An arginine projected from a helix of the target, at one edge of a hydrophobic patch whose other edge was an exposed strand. That was the binding site, and the target was the serine/threonine-protein kinase RsbW from Microvirga.

Here is the target sequence: MVSSISLSIDSDLDKVSLLARAVRALCQDLLSSDDQDAVELSLVEAINNVIKHGYHGERGKDVQVAVGLQADQVVIEVIDHAPPMPAQVLDTASEDRFDFDETDLDGIPEGGMGLALIRMNMDEVEYHSSGSENRLRMVKRVVPLSE

And here is the starting minibinder, 86 residues long: SNLLQEIRARLVPPDPTKKLKPEARLRVELTYRLGGRKRVEVKEAAKKRVEVIFRVPAGTPVNFKLDALGSTDYALEVSLREVPAQ

The predicted pose of the binder on its target:
Amino acid sequence: MVSSISLSIDSDLDKVSLLARAVRALCQDLLSSDDQDAVELSLVEAINNVIKHGYHGERGKDVQVAVGLQADQVVIEVIDHAPPMPAQVLDTASEDRFDFDETDLDGIPEGGMGLALIRMNMDEVEYHSSGSENRLRMVKRVVPLSE
Amino acid sequence: SNLLQEIRARLVPPDPTKKLKPEARLRVELTYRLGGRKRVEVKEAAKKRVEVIFRVPAGTPVNFKLDALGSTDYALEVSLREVPAQ
Repeated sequence: MVSSISLSIDSDLDKVSLLARAVRALCQDLLSSDDQDAVELSLVEAINNVIKHGYHGERGKDVQVAVGLQADQVVIEVIDHAPPMPAQVLDTASEDRFDFDETDLDGIPEGGMGLALIRMNMDEVEYHSSGSENRLRMVKRVVPLSE
Repeated sequence: SNLLQEIRARLVPPDPTKKLKPEARLRVELTYRLGGRKRVEVKEAAKKRVEVIFRVPAGTPVNFKLDALGSTDYALEVSLREVPAQ
């Protein structure tokens, strides 16, 4: 059963929590509290990345989140029209680059840490860029409550 | 189809002991298509109860454009449910 709802905000850092918490509220009947936390954290990181690094803090841009609620999973897509994410950032998030020297936190690419955090918290993460549109697709699987 | 999709959005403080500031307001712009026609509904709420409610035909994809004033700490409670057309 697919619910098709999307939410959007202007590219305003002060609205990110509003959007992320709204999506969390939509998931509350399907996900555990810990998984709801993971969704909220991942959304904050994803949307902050779009506004800060994609739109460079410019207002008047659109950030949209599409939410698919299914019996066995929650699918969340963050949609923007900024320039595509740089390959260096994508490579950091998709590799075992976590063997960084833990004593040199200043050397870690900021964008790569956010996407890496998303991959730690979500079951699937895919990034697609086509034409003028970027989509970050995140999946959180619904864990059966009884065994 | 006699089923509607009821969508509720309410602005709440993050802590139940706190109140929304007097300038708090919620503006929601709902966009959807019905019979090939684009529809846009705008609702605003302010003061003591900052909540907006929309009803559209069930199964209709919708987009919410959210805007809120007052504090960056506020949360949005959003719920969806199918209801019979009254």

Every structure and binding effect I describe was inferred by computation, and none was observed in an experiment.

At the outset, the binder's fifth strand paired with the backbone of target Ser4, Ser6 and Ser8. Its sixth strand lay against the target helix, along Leu18, Arg21, Ala22 and Leu26. Each step began from the best design so far, which I call the parent sequence, and only an improvement replaced it.

The first step was Leu76Tyr, on the sixth strand, where leucine rested against target Leu18 and Ala22. According to the prediction, it made the binder worse at holding the target. No reliable placement emerged, so I can only suggest that the ring was too bulky so near the helix.

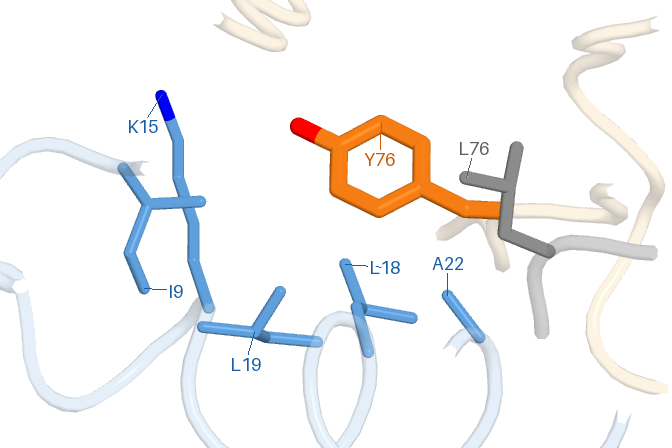
Leu76Tyr near target Leu18 and Ala22, with the old side chain gray, the new one orange and target residues blue. The close-ups each come from a single predicted structure, whose polar contacts are dashed; the discussion ignores those that don't recur across predictions.

Next came Phe64His/Lys65Leu, on the fifth strand. The phenylalanine touched target Ile5 and Leu7 and shared backbone hydrogen bonds with Ser6 and Ser8, while the lysine grazed Ser8. Carrying both mutations, the modelled complex appeared far less stable than with the parent sequence. Its geometry was uncertain. Polar histidine may have suited those hydrophobic neighbours poorly, but either mutation could have been responsible.

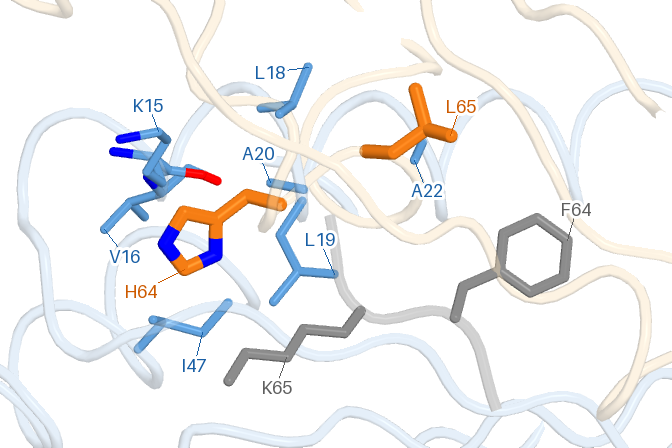
Phe64His/Lys65Leu laid onto the earlier design's pose, with target residues including Lys15, Leu18 and Ala22.

Leu66Trp/Thr72Lys changed a strand leucine that touched target Leu7 and paired with Ser8, along with a loop threonine against target Asp14. This variant gave a predicted loss of affinity. It could not be positioned with confidence. Tryptophan might have crowded the paired strands, though its effect was not separated from the lysine's.

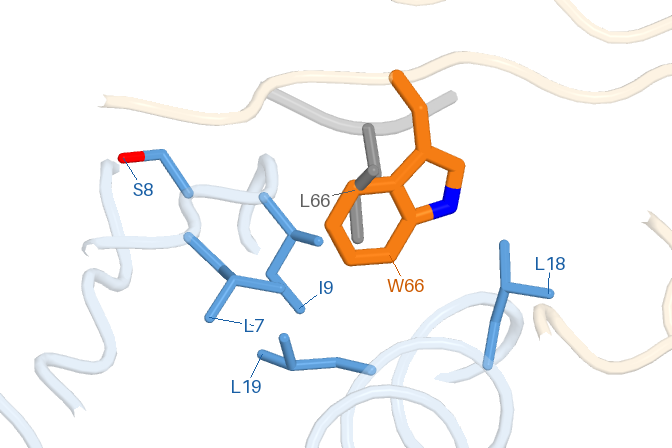
Leu66Trp with target Leu7, Ser8, Ile9, Leu18 and Leu19.

Then came Pro14Lys/Asn63His. The loop proline only brushed target Arg21, and the asparagine, on the fifth strand, hydrogen-bonded to target Ser6. The likely effect, as computed, was much stronger binding, and both mutations entered the parent sequence. Lys14 hydrogen-bonded to target Ser17. His63 bonded to target Ser6 and Ser8 and also lay against Leu7 and Gln64, while binder Phe64 lost its Ile5 contact and one bond to Ser8. Both new side chains were plausible partners for serine hydroxyls, and this step alone could not divide the credit.

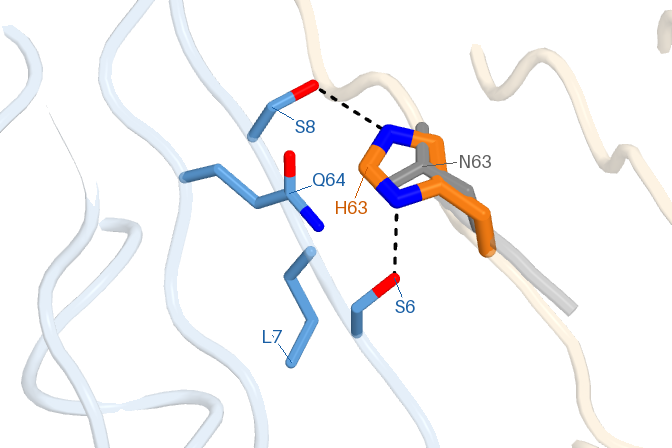
Asn63His with target Ser6, Leu7, Ser8 and Gln64.

Leu76Ala shortened the side chain facing target Leu18 and Ala22. There was reason to expect stronger binding, and the mutation was carried forward. Alanine still touched Leu18 and gained a backbone hydrogen bond with Ala22. Among other shifts, binder Phe64 regained target Ile5 and binder Leu66 left target Leu7. A small residue probably let the strand settle closer to the helix, which would also fit the tyrosine result.

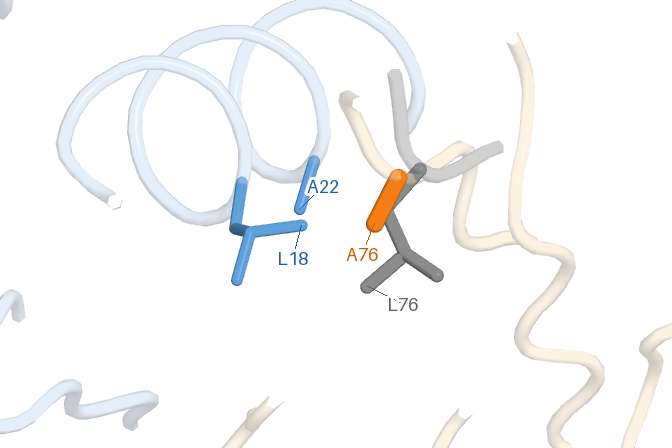
Leu76Ala facing target Leu18 and Ala22.

Asp67Leu replaced a fifth-strand aspartate that formed a salt bridge with target Lys15. Set against the parent sequence, this variant was predicted to bind far more weakly. Leucine found no lasting partner, although the backbone of binder Ala68 picked up a bond to Lys15. A greasy side chain was presumably a poor neighbour for that charged group.

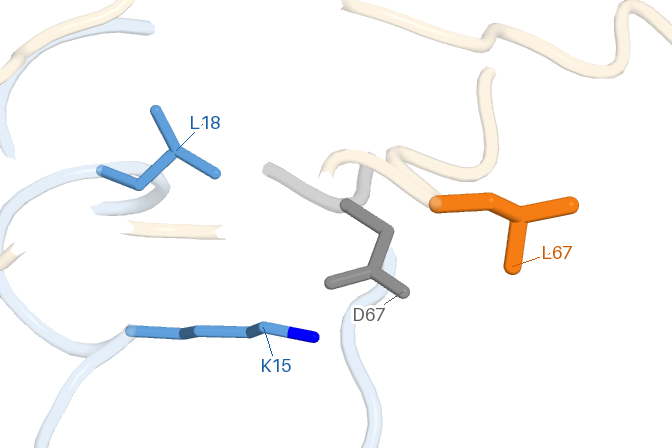
Asp67Leu with target Lys15 and Leu18.

Thr72Pro returned to the loop residue resting on target Asp14. According to the prediction, the binder held the target about as well as before, so threonine stayed. Proline kept the contact, and binder Lys14 gained a hydrogen bond to target Ser17. The threonine hydroxyl apparently contributed little.

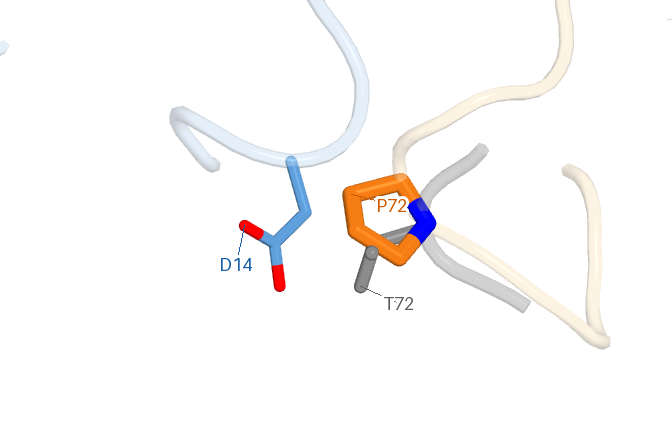
Thr72Pro beside target Asp14.

Lys14Pro/Glu82Asp altered the loop lysine lying against target Ser17 and a sixth-strand glutamate touching target Met1. With this pair, the computed complex appeared less stable. Proline merely skimmed target Arg21, and the shorter aspartate held no steady contact, though binder Leu66 reached target Leu18. This was consistent with a useful role for the lysine, but two contacts had disappeared together.

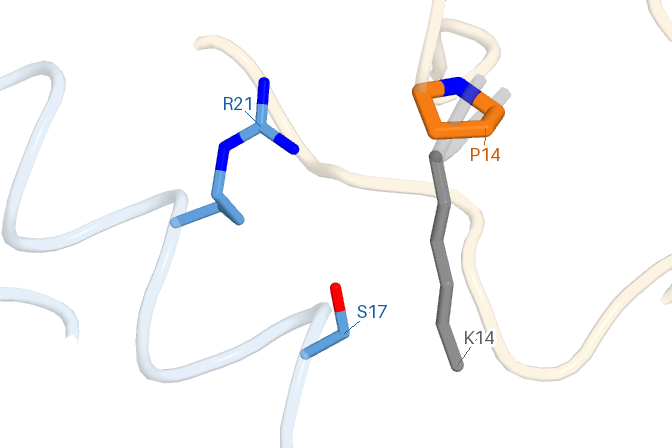
Lys14Pro with target Ser17 and Arg21.

Val12Trp/Asp67Met changed a first-strand valine with no regular target partner, and again the aspartate paired with target Lys15. The result was a large predicted loss of affinity. Neither new residue engaged the target, and binder Lys14 and Ala75 both lost their packing against target Ser17. The resemblance to Asp67Leu suggested that a hydrophobic residue at 67 was again the trouble, although tryptophan may have contributed.

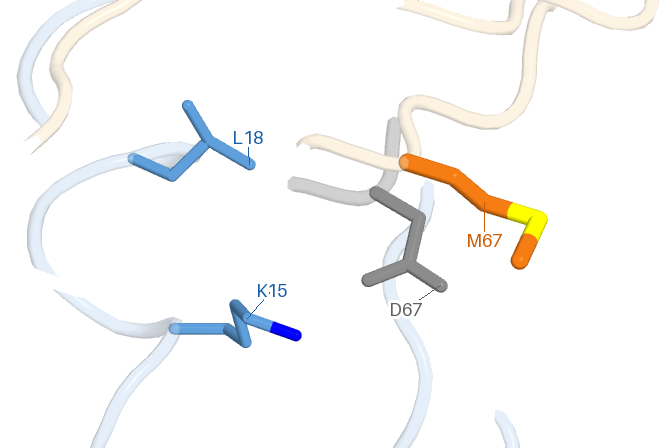
Asp67Met with target Lys15 and Leu18.

Phe64Leu exchanged the ring lying on target Ile5 and Leu7 for a branched side chain. The expected effect was stronger binding, and leucine joined the parent sequence. It touched the same two residues and kept the backbone bonds to target Ser6 and Ser8, so the contacts did not explain the gain. Perhaps it fitted more easily than a rigid ring.

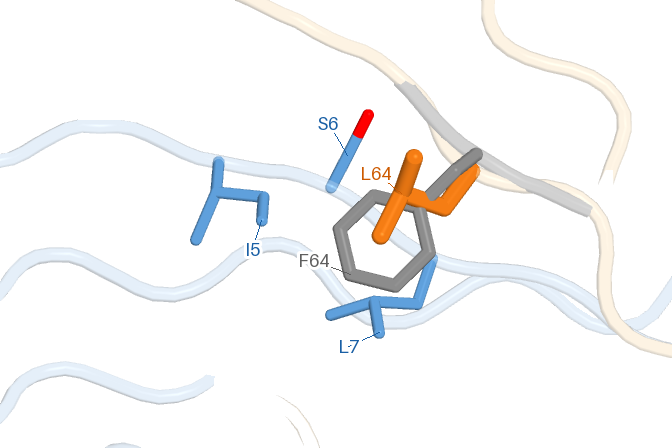
Phe64Leu against target Ile5, Ser6 and Leu7.

Val78Phe enlarged a sixth-strand residue seated on target Ala22 and Leu26. Here there was reason to expect weaker binding. The ring kept those partners and reached target Ile5 and Leu7 as well. However, binder Ala76 lost its backbone bond to Ala22, and binder Ala75 and Glu77 came away from target Ser17 and Ala25. My reading is that the extra bulk wedged the strand off the helix, costing its neighbours more than it gained.

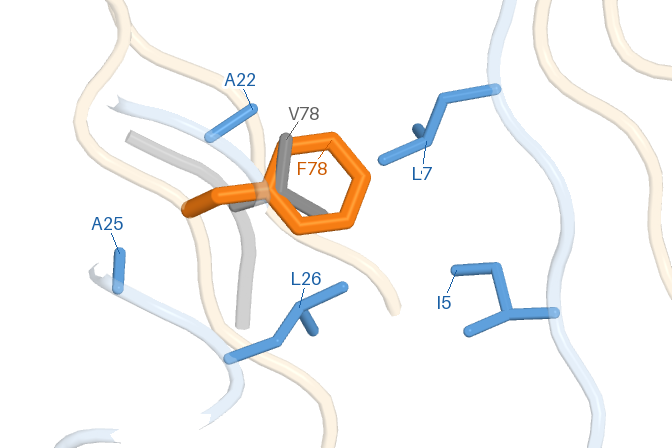
Val78Phe among target Ile5, Leu7, Ala22, Ala25 and Leu26.

Val12Leu/Lys65Arg involved two peripheral residues: the valine now grazed target Arg21, and the lysine brushed target Ser8, Asp10 and Asp62. Variant and parent sequence were predicted to bind about equally, and neither mutation was kept. Leucine remained marginal, while arginine formed a salt bridge with Asp62. An exposed ion pair may barely repay the cost of shedding water.

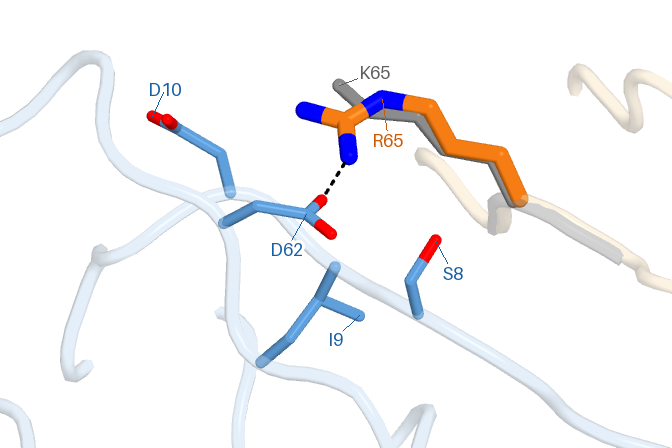
Lys65Arg with target Ser8, Ile9, Asp10 and Asp62.

His63Asn restored the original residue where histidine contacted target Ser6, Leu7, Ser8 and Gln64. According to the prediction, the binder was no better or worse at holding the target, and histidine remained. Asparagine covered less surface but hydrogen-bonded to both serines and to the Leu7 backbone. Either polar residue seemed adequate, which hinted that Lys14 had mattered more in the earlier double mutation, though the background had since changed.

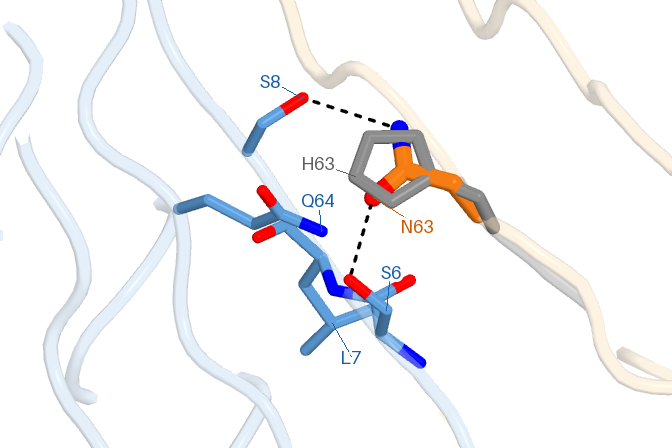
His63Asn with target Ser6, Leu7, Ser8 and Gln64.

Pro13Ser/Asp67Asn replaced a first-strand proline at the fringe of target Arg21 and the aspartate bridging to target Lys15. Carrying these, the modelled complex appeared about as stable as before, so the parent sequence stood. Serine made no steady contact, and asparagine only skimmed target Lys15 and Leu18. Notice that the salt bridge had gone without an evident penalty. Unless serine compensated, the earlier losses at 67 probably reflected the need for a small polar residue more than for a charge.

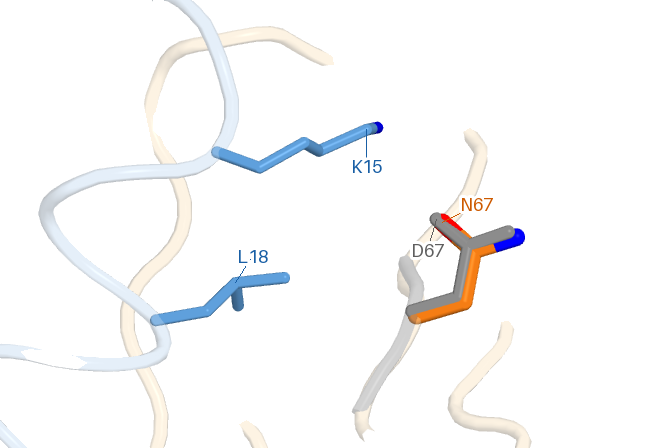
Asp67Asn with target Lys15 and Leu18.

Leu64Tyr/Ala68Glu changed two fifth-strand residues. The leucine lay on target Ile5 and Leu7, while the alanine touched target Leu18 and bonded through its backbone to Lys15. Predicted affinity fell sharply. Tyrosine kept the leucine's contacts and glutamate still touched Leu18, but the bond to Lys15 vanished, as did one from binder His63 to the target Ser6 backbone. A bulky polar ring, or a charge beside Leu18, could have strained the fit, and I cannot tell you which.

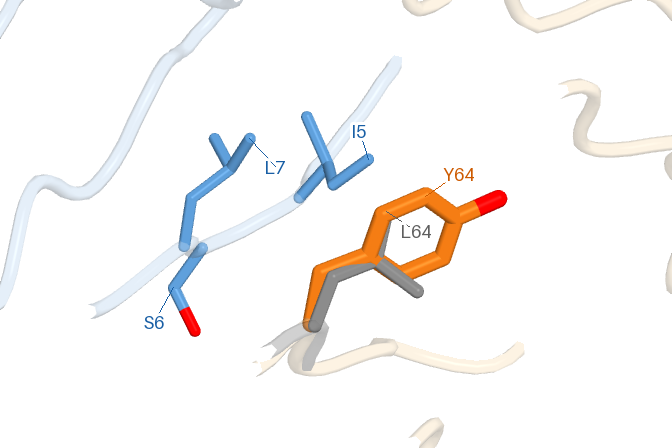
Leu64Tyr against target Ile5, Ser6 and Leu7.

Leu64Ala cut the same leucine, on target Ile5 and Leu7, down to a methyl group. The likely effect, in the model, was neither stronger nor weaker binding, and leucine was retained. Alanine lost the side-chain packing but preserved the backbone bonds to target Ser6 and Ser8. That suggested strand pairing was this position's main contribution, and that leucine's advantage over phenylalanine had come from shedding bulk.

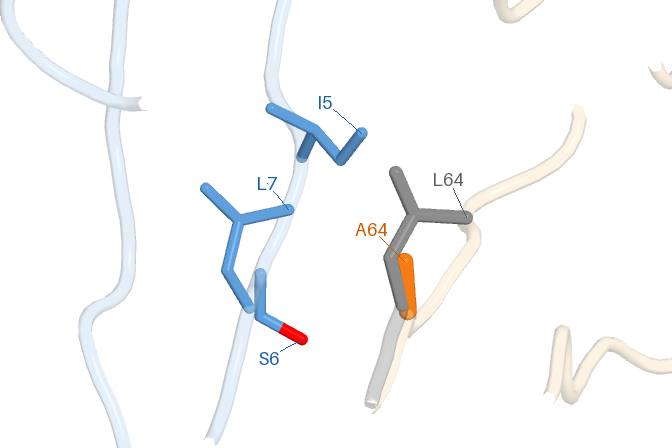
Leu64Ala with target Ile5, Ser6 and Leu7.

Val12Trp/Thr72Arg replaced the valine grazing target Arg21 and the threonine on target Asp14. There was reason to expect that this pair weakened binding. Arginine kept the Asp14 contact and added a salt bridge, while tryptophan found no steady partner, so the contacts left the loss unexplained. Both variants with a positive charge at 72 had ranked lower, as had both with Trp12, but neither feature was tested alone.

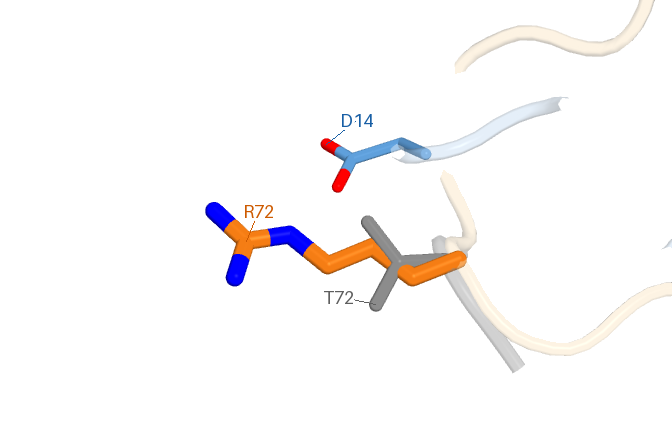
Thr72Arg beside target Asp14.

The best design of the series therefore carried Pro14Lys/Asn63His/Phe64Leu/Leu76Ala. It was predicted to bind far better than the start, with a confidently modelled interface.

Here is its sequence: SNLLQEIRARLVPKDPTKKLKPEARLRVELTYRLGGRKRVEVKEAAKKRVEVIFRVPAGTPVHLKLDALGSTDYAAEVSLREVPAQ

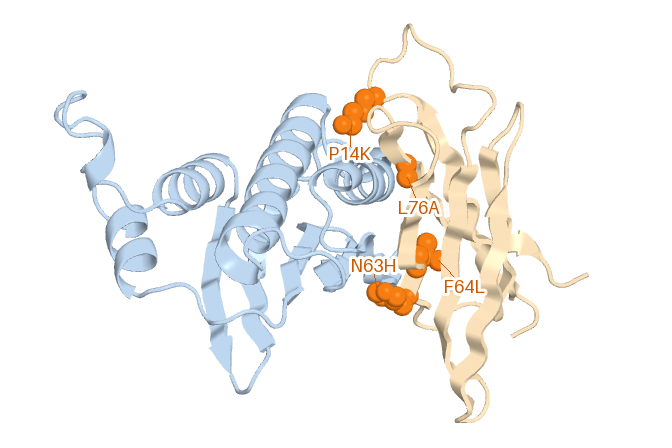
The whole final complex, with the target pale blue, the binder pale orange and side chains that differ from the start as orange spheres.

So what did this target want? The predictions favored a binder strand whose backbone, at positions 62, 64 and 66, paired with target Ser6 and Ser8. Along it, they favored histidine or asparagine at 63 to hydrogen-bond with those serines, and leucine or alanine over a ring at 64. Beside target Lys15, they favored a small polar residue at 67, either aspartate or apparently asparagine. A loop lysine at binder position 14, reaching target Ser17, probably helped.

Against the target helix, they favored compact nonpolar side chains: alanine at 76 and valine at 78, facing target Leu18, Ala22 and Leu26, with binder Leu80 completing the patch. Variants with extra salt bridges at the rim showed no predicted gain. The clearest things to avoid were a hydrophobic residue at binder position 67 and aromatic bulk at 76 or 78, where strand and helix seemed to need a close approach.